The binder covered a helical surface of a STAS/SEC14 domain-containing protein from Hymenobacter, where a hydrophobic patch lay among charged and polar side chains. All structures and binding effects described here were computed, and none was measured.

Target sequence: MYMKILYSDDCVQVVLHDNGYRTALEVNWLNRCTGEELQRATVQAIMLARRHQVNAWIANDQGLGKLSLVDMHWAEQMLENMHRDLGLDRFALLMSDLPHNREKFSPYIQKYTKPHSPLELNLFEDIGTARAWALDPQ

Starting minibinder (75 residues), to which all edit positions refer: MEELFEMIRRFFGEEAKKVAQKFYDEHKDDISKMSDKEFLEKIMKFLKDNGINGDYAFSLAYMMKLAFKELVEEQ

Here is the predicted structure of the unmutated complex.
């Protein structure tokens, strides 16, 4: 098992986890970045998830900036394409502490926590438990 | 190669894929000769000249930059 920082800037730290059975991309949002900085960091994370053929995404949204309508549409496209294009089957979410972001993301949480969803989404308050779930071979 | 263009289509639509393919075909031999800043600026101008200038133009341009650099490095 190993953990490697793949990318880091003022807006995001992207960490790869690999235990030999599963791989997870952990995206730690920083400094409330918005606009083009958020867009660049998002695209960077998506391309890294593809390049490393990860099974799971761990979204640490506690430092995430206030999402615009454009950002929400982009996040929606990202979620819809994660299973189809990237092969991800698990999305671990540490929710944003901004009420605005929690309200905007709520419908997608509801959508992907239903039984038989090809992408399984679970909520966590602790990064350690999120990592354990994302990487669990069972 | 086709996986990256299909990803562009799914995230940004069919017209974005067509324009991205046109860009790659016209500039693939020049990609290694440009800095990241020069390359991104060239992509942004190309997208604008081909009618892609909406709210997602920057995200598309950045995905193209990363994808095309990857394709060139793999060859």

The first mutant combined L to A at position 4 with M to L at position 63. L4 had rested against target R50, and M63 against target V43 and M47. Predicted affinity declined sharply. L63 kept both partners, but A4 made no lasting contact and binder E70 lost its salt bridge to target R50, suggesting a loosened hold around that arginine.

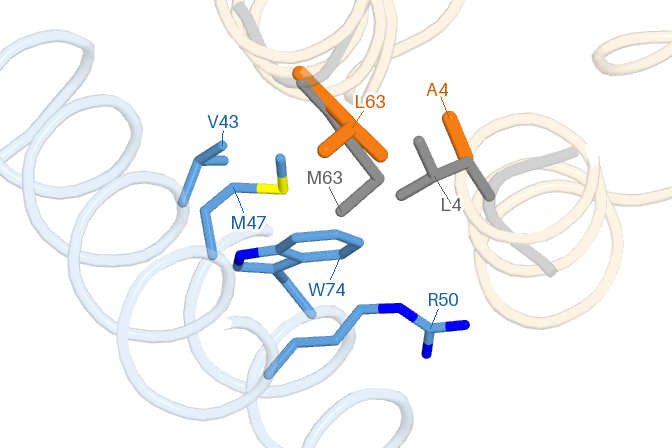
Edits at positions 4 and 63, with old side chains gray, new ones orange, and target V43, M47, R50 and W74 blue. Here and below, any dashes link polar atoms that lie close in one sampled model; some don't hold up in repeat predictions, and the text doesn't count them.

The next edits were R to N at position 10, E to D at position 14 and F to A at position 58. R10 had paired with target D85, E14 had no steady partner, and F58 had covered target E36, Q39 and R40. The mutant was expected to bind worse. N10 hydrogen-bonded to D85, while A58 only grazed E36; lost charge pairing or lost packing could have been responsible.

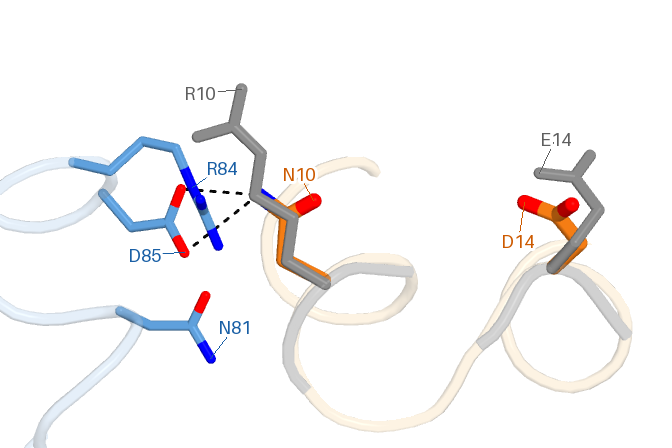
Edits at positions 10 and 14, with target N81, R84 and D85.

R to N at position 10 and F to A at position 58 recurred with Y to I at position 56, where tyrosine had touched target V70. The computed verdict was strongly unfavorable. N10 hydrogen-bonded to target N81 and D85, but neither I56 nor A58 held a contact, so removing both rings probably left this end poorly anchored.

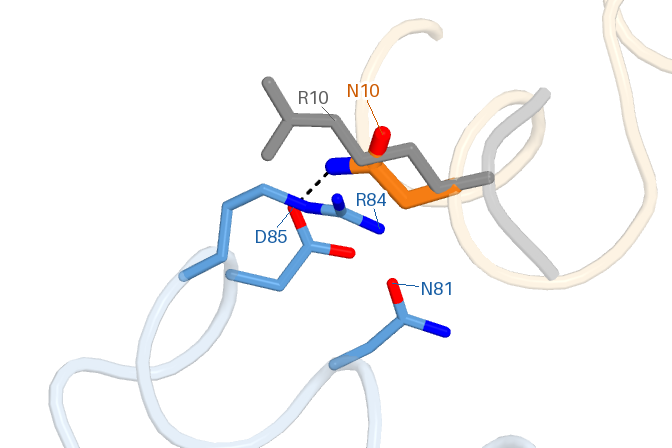
R to N at position 10, with target N81, R84 and D85.

Y to F at position 56 was paired with Y to Q at position 62. The former tyrosine had met target V70, the latter target R40 and V43. Predicted affinity improved, and this mutant became the parent for further edits. Q62 retained its neighbors, while F56 added target H73 and W74. Broader aromatic packing was a plausible cause, although neither edit was tested alone.

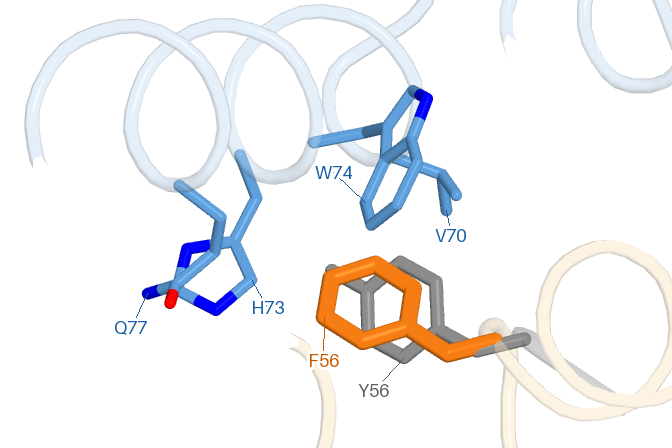
Y to F at position 56, with target V70, H73, W74 and Q77.

E to D at position 70 shortened a side chain that had bridged target R50 and R51. The binder was predicted to bind worse. D70 paired only with R51, apparently lacking the reach for both.

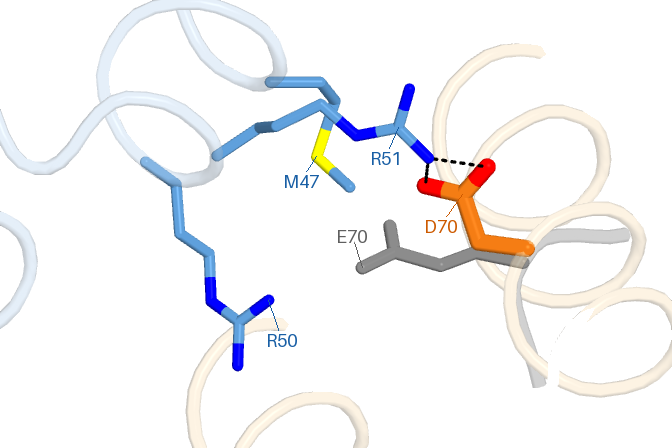
E to D at position 70, with target M47, R50 and R51.

L to Q at position 4, F to I at position 12 and S to I at position 59 came together. L4 had contacted target R50, F12 had met target W74, and S59 had brushed target Q39, V43 and W74. The prediction was strongly unfavorable. No reliable binding arrangement emerged, so contacts could not identify the cause.

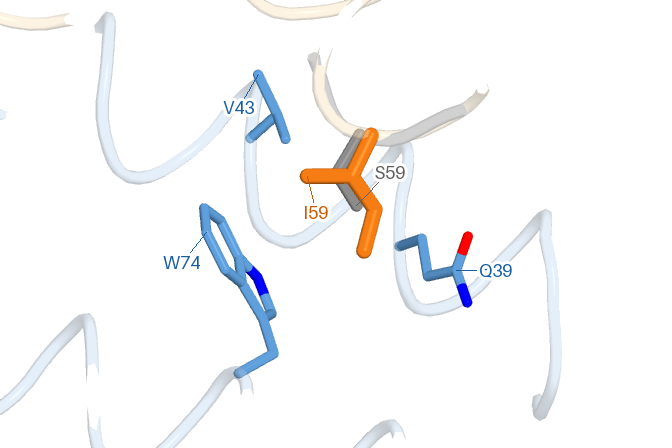
S to I at position 59, overlaid on the parent's pose, with target Q39, V43 and W74.

F to V at position 11 replaced a ring nestled among target I46, W74, M78 and N81. Modelled affinity fell steeply, and the binder could not be placed with confidence. Valine was probably too small to fill this largely hydrophobic site.

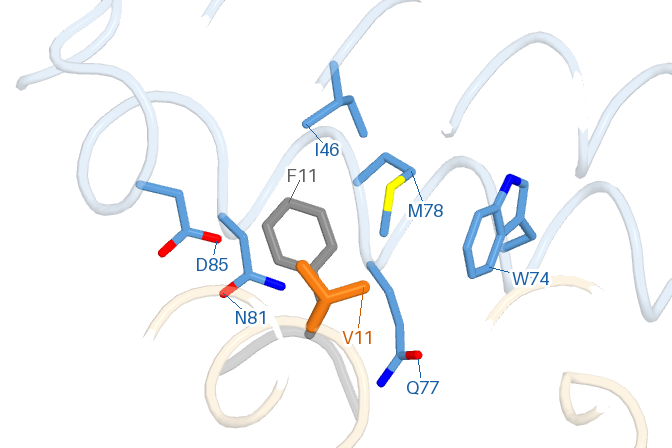
F to V at position 11, with target I46, W74, M78 and N81.

Another mutant carried L to H at position 4, F to L at position 12 and E to Q at position 70, altering partners of target R50, W74 and R51. It was expected to bind far worse. The modelled complex was too uncertain to apportion the loss, though glutamine cannot form glutamate's salt bridges.

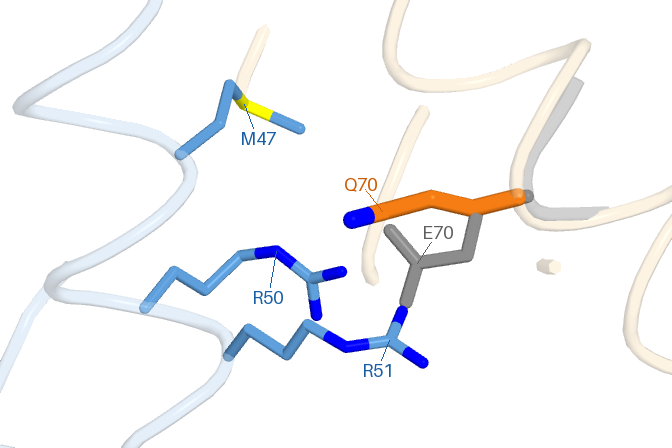
E to Q at position 70, overlaid on the parent's pose, with target M47, R50 and R51.

F to W at position 11 accompanied F to N at position 58. F11 had occupied the site around target I46 and M78, and F58 had touched target E36 and R40. The computed effect was neutral, leaving the parent unchanged. W11 reached target M82 and hydrogen-bonded to D85, and N58 bonded to target Q39. Packing lost by binder F12 and F56 may have offset these gains.

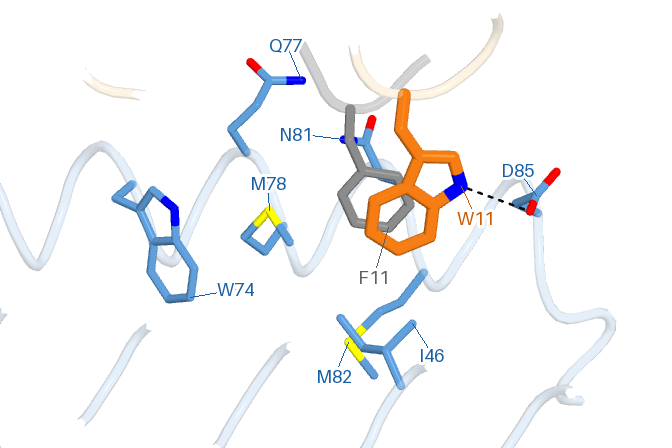
F to W at position 11, with target I46, M78, M82 and D85.

D to L at position 55 changed a loop residue lying against target V70. Predicted affinity rose, and the edit was carried forward. L55 settled on target W74, while binder F11 left W74 and gained target M82 and a backbone hydrogen bond with N81. Leucine presumably suited this nonpolar surface better than a carboxylate, which is costly to shield from water.

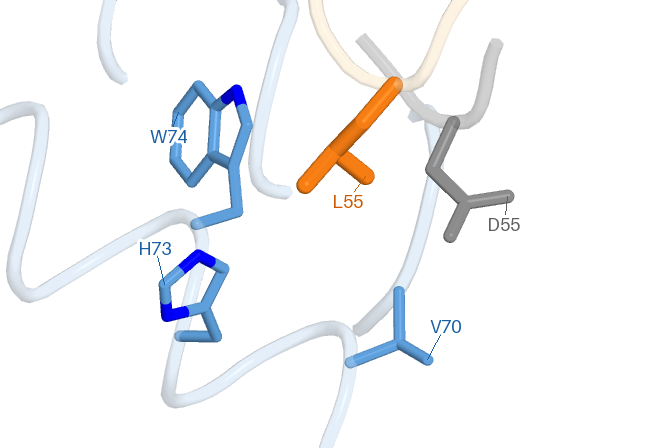
D to L at position 55, with target V70, H73 and W74.

L to F at position 40 was combined with F to P at position 58. L40 had lacked a stable contact, whereas F58 had spanned target E36, Q39 and R40. The mutant was predicted to bind worse. Binder F40 reached target R40, but P58 touched only E36, and the contacts recently gained by binder L55 and F11 disappeared, suggesting a less favorable seating.

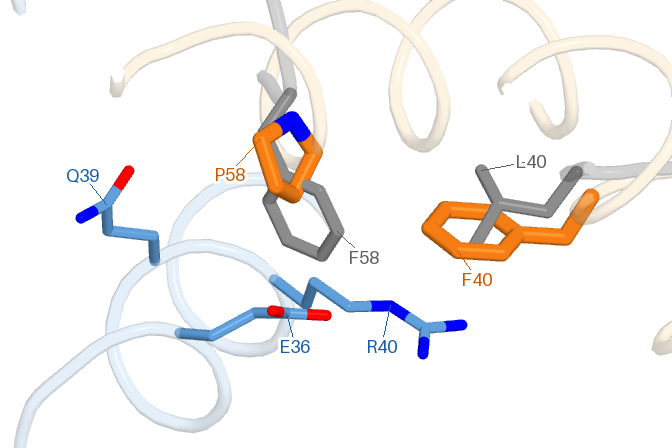
Edits at positions 40 and 58, with target E36, Q39 and R40.

L to F at position 66 enlarged a residue facing target V43, Q44 and M47. The prediction was neutral, and the edit was not kept. F66 also reached target R40, but leucine apparently supplied enough packing already.

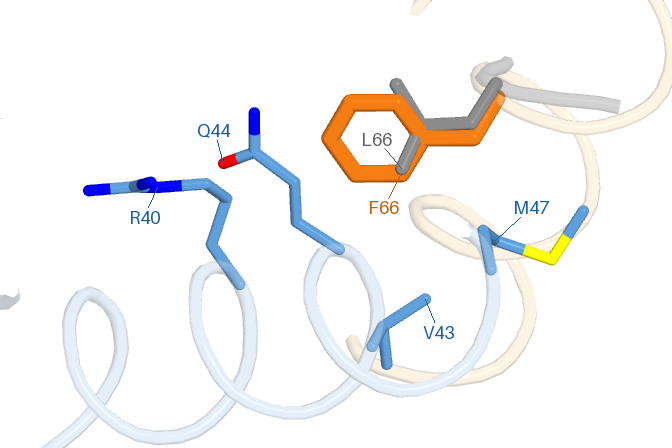
L to F at position 66, with target R40, V43, Q44 and M47.

F to R at position 58 replaced the ring over target E36, Q39 and R40. Computed affinity dropped sharply. R58 lay near target R40 without pairing with E36, so charge repulsion probably compounded the lost packing.

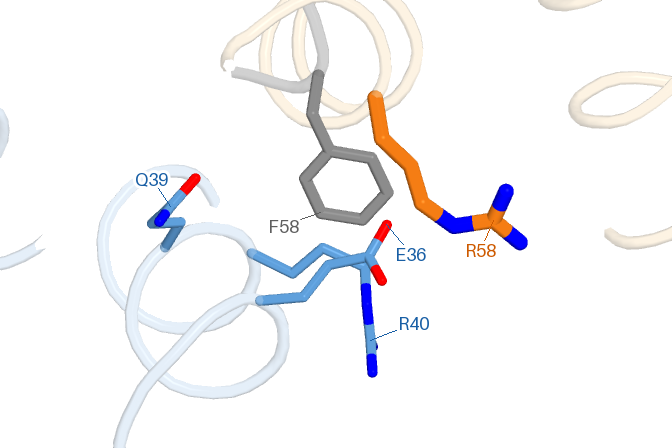
F to R at position 58, with target E36, Q39 and R40.

L to F at position 40 and F to P at position 58 returned alongside M to K at position 44, where methionine had made no steady contact. This mutant was expected to bind better and became the parent. K44 formed a salt bridge with target E36, while F40 and P58 together covered target E36, Q39 and R40. Since the other two edits had fared worse without it, lysine made the difference in this setting, probably through that charge pair.

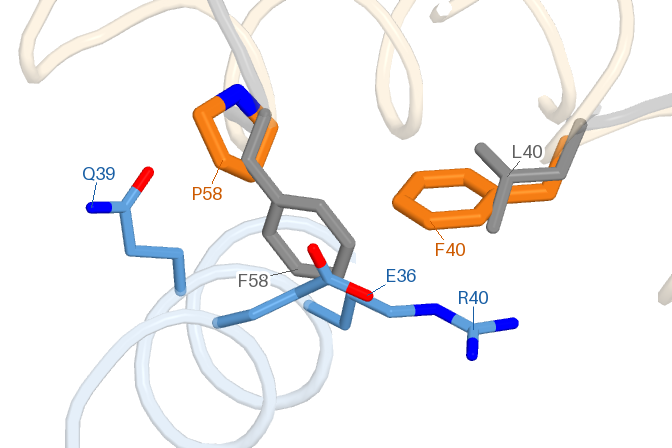
Edits at positions 40 and 58, with target E36, Q39 and R40.

M to I at position 7 came with S to L at position 59. M7 had lain against target M47 and R50, and S59 had hydrogen-bonded to target Q39 and W74. The computed effect was strongly unfavorable, with no dependable model of the complex. Leucine may have crowded the serine's site, but its effect was not isolated.

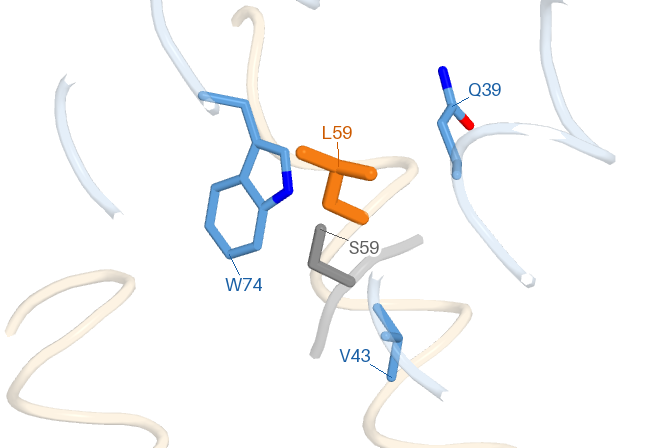
S to L at position 59, with target Q39, V43 and W74.

R to M at position 10 and L to A at position 55 altered a salt-bridge partner of target D85 and a side chain covering target V70 and W74. Predicted affinity declined greatly. M10 still touched D85 without pairing charges, and A55 kept only a backbone hydrogen bond with target Q39. Either loss could have mattered.

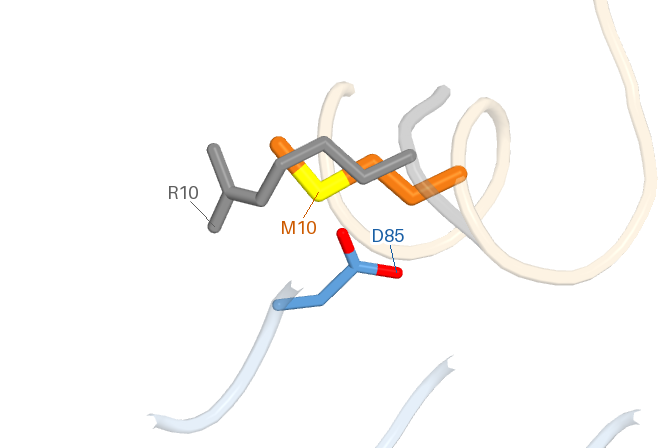
R to M at position 10, with target D85.

D to L at position 36, L to M at position 55 and L to I at position 66 followed. Binder D36 had paired with target R40, and the leucines had covered target V70 and W74, and V43, Q44 and M47, respectively. The mutant was expected to bind far worse. Its placement was uncertain, leaving the cause unresolved.

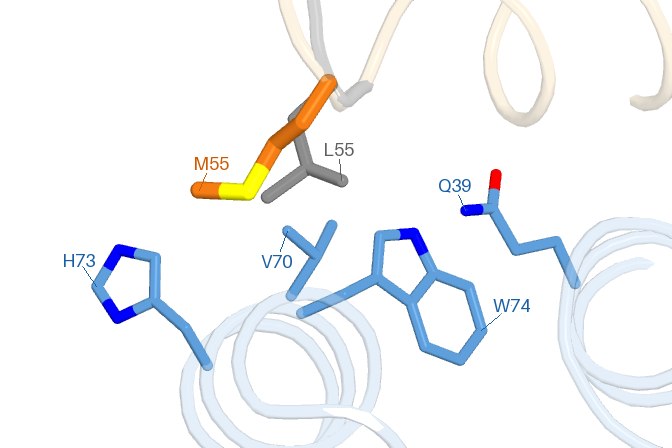
L to M at position 55, with target Q39, V70, H73 and W74.

S to Q at position 59 lengthened the residue hydrogen-bonded to target Q39 and W74. The prediction was strongly unfavorable. Q59 pressed against target V43 and W74 without those bonds, and contacts shifted along the binder's first helix, suggesting that the site had room only for a small side chain.

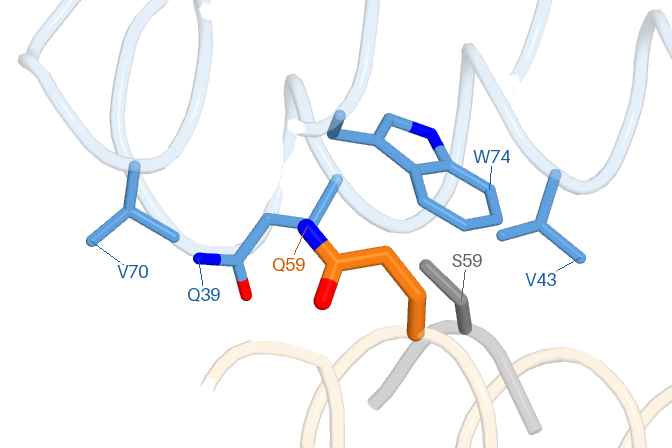
S to Q at position 59, with target Q39, V43, V70 and W74.

F to Y at position 11 was paired with E to A at position 73. F11 had contacted target I46, M78, N81 and D85; binder E73 had no steady partner. Modelled affinity declined. Y11 added target M82 and a hydrogen bond to D85, but binder L4 and M63 lost target R50 and M47, respectively. Accommodating the hydroxyl may have shifted the binder, although A73 could also have contributed.

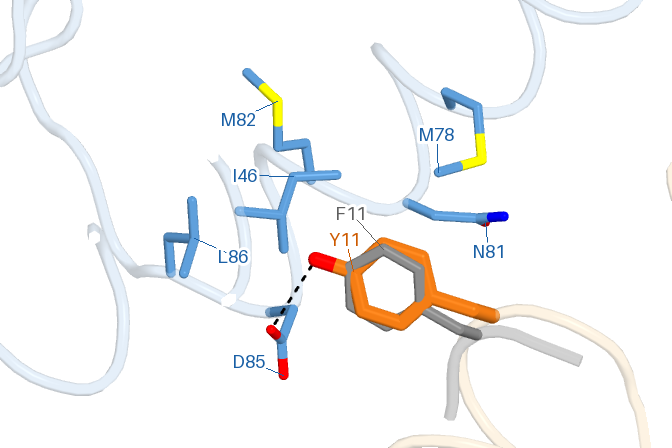
F to Y at position 11, with target I46, M78, N81, M82 and D85.

The best design overall carried F40, K44, L55, F56, P58 and Q62. It was predicted to bind far better than the starting design, through a confidently modelled interface.

Final sequence: MEELFEMIRRFFGEEAKKVAQKFYDEHKDDISKMSDKEFFEKIKKFLKDNGINGLFAPSLAQMMKLAFKELVEEQ

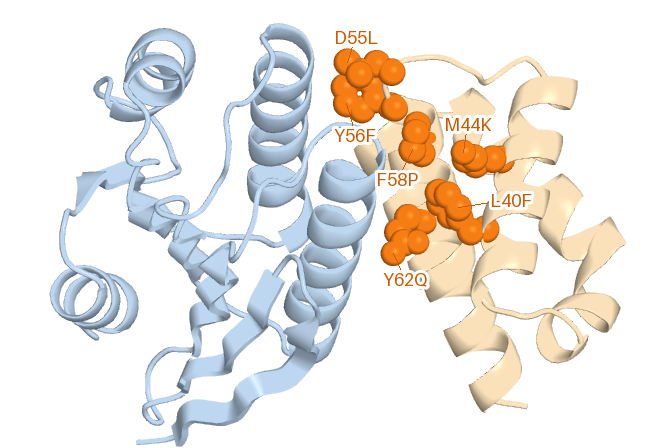
The final complex, with the target pale blue, the binder pale orange and side chains differing from the start as orange spheres.

The predictions favored hydrophobic packing across the target's patch: binder F11 against target I46 and M78, binder L55 and F56 around target W74, and binder M7, M63 and L66 over target V43 and M47. Position 59 appeared to need a small hydrogen-bonding residue such as serine. At the rim, the favored design matched charges, pairing binder R10 and K44 with target D85 and E36, binder D36 with target R40, and binder E3 and E70 with target R50. Binder F40 and P58 were favored only alongside K44. The predictions argued against a small residue at position 11, bulk at 59, positive charge at 58 and a shorter acid at 70, and mutants with larger side chains at 11 or 66 showed no computed advantage.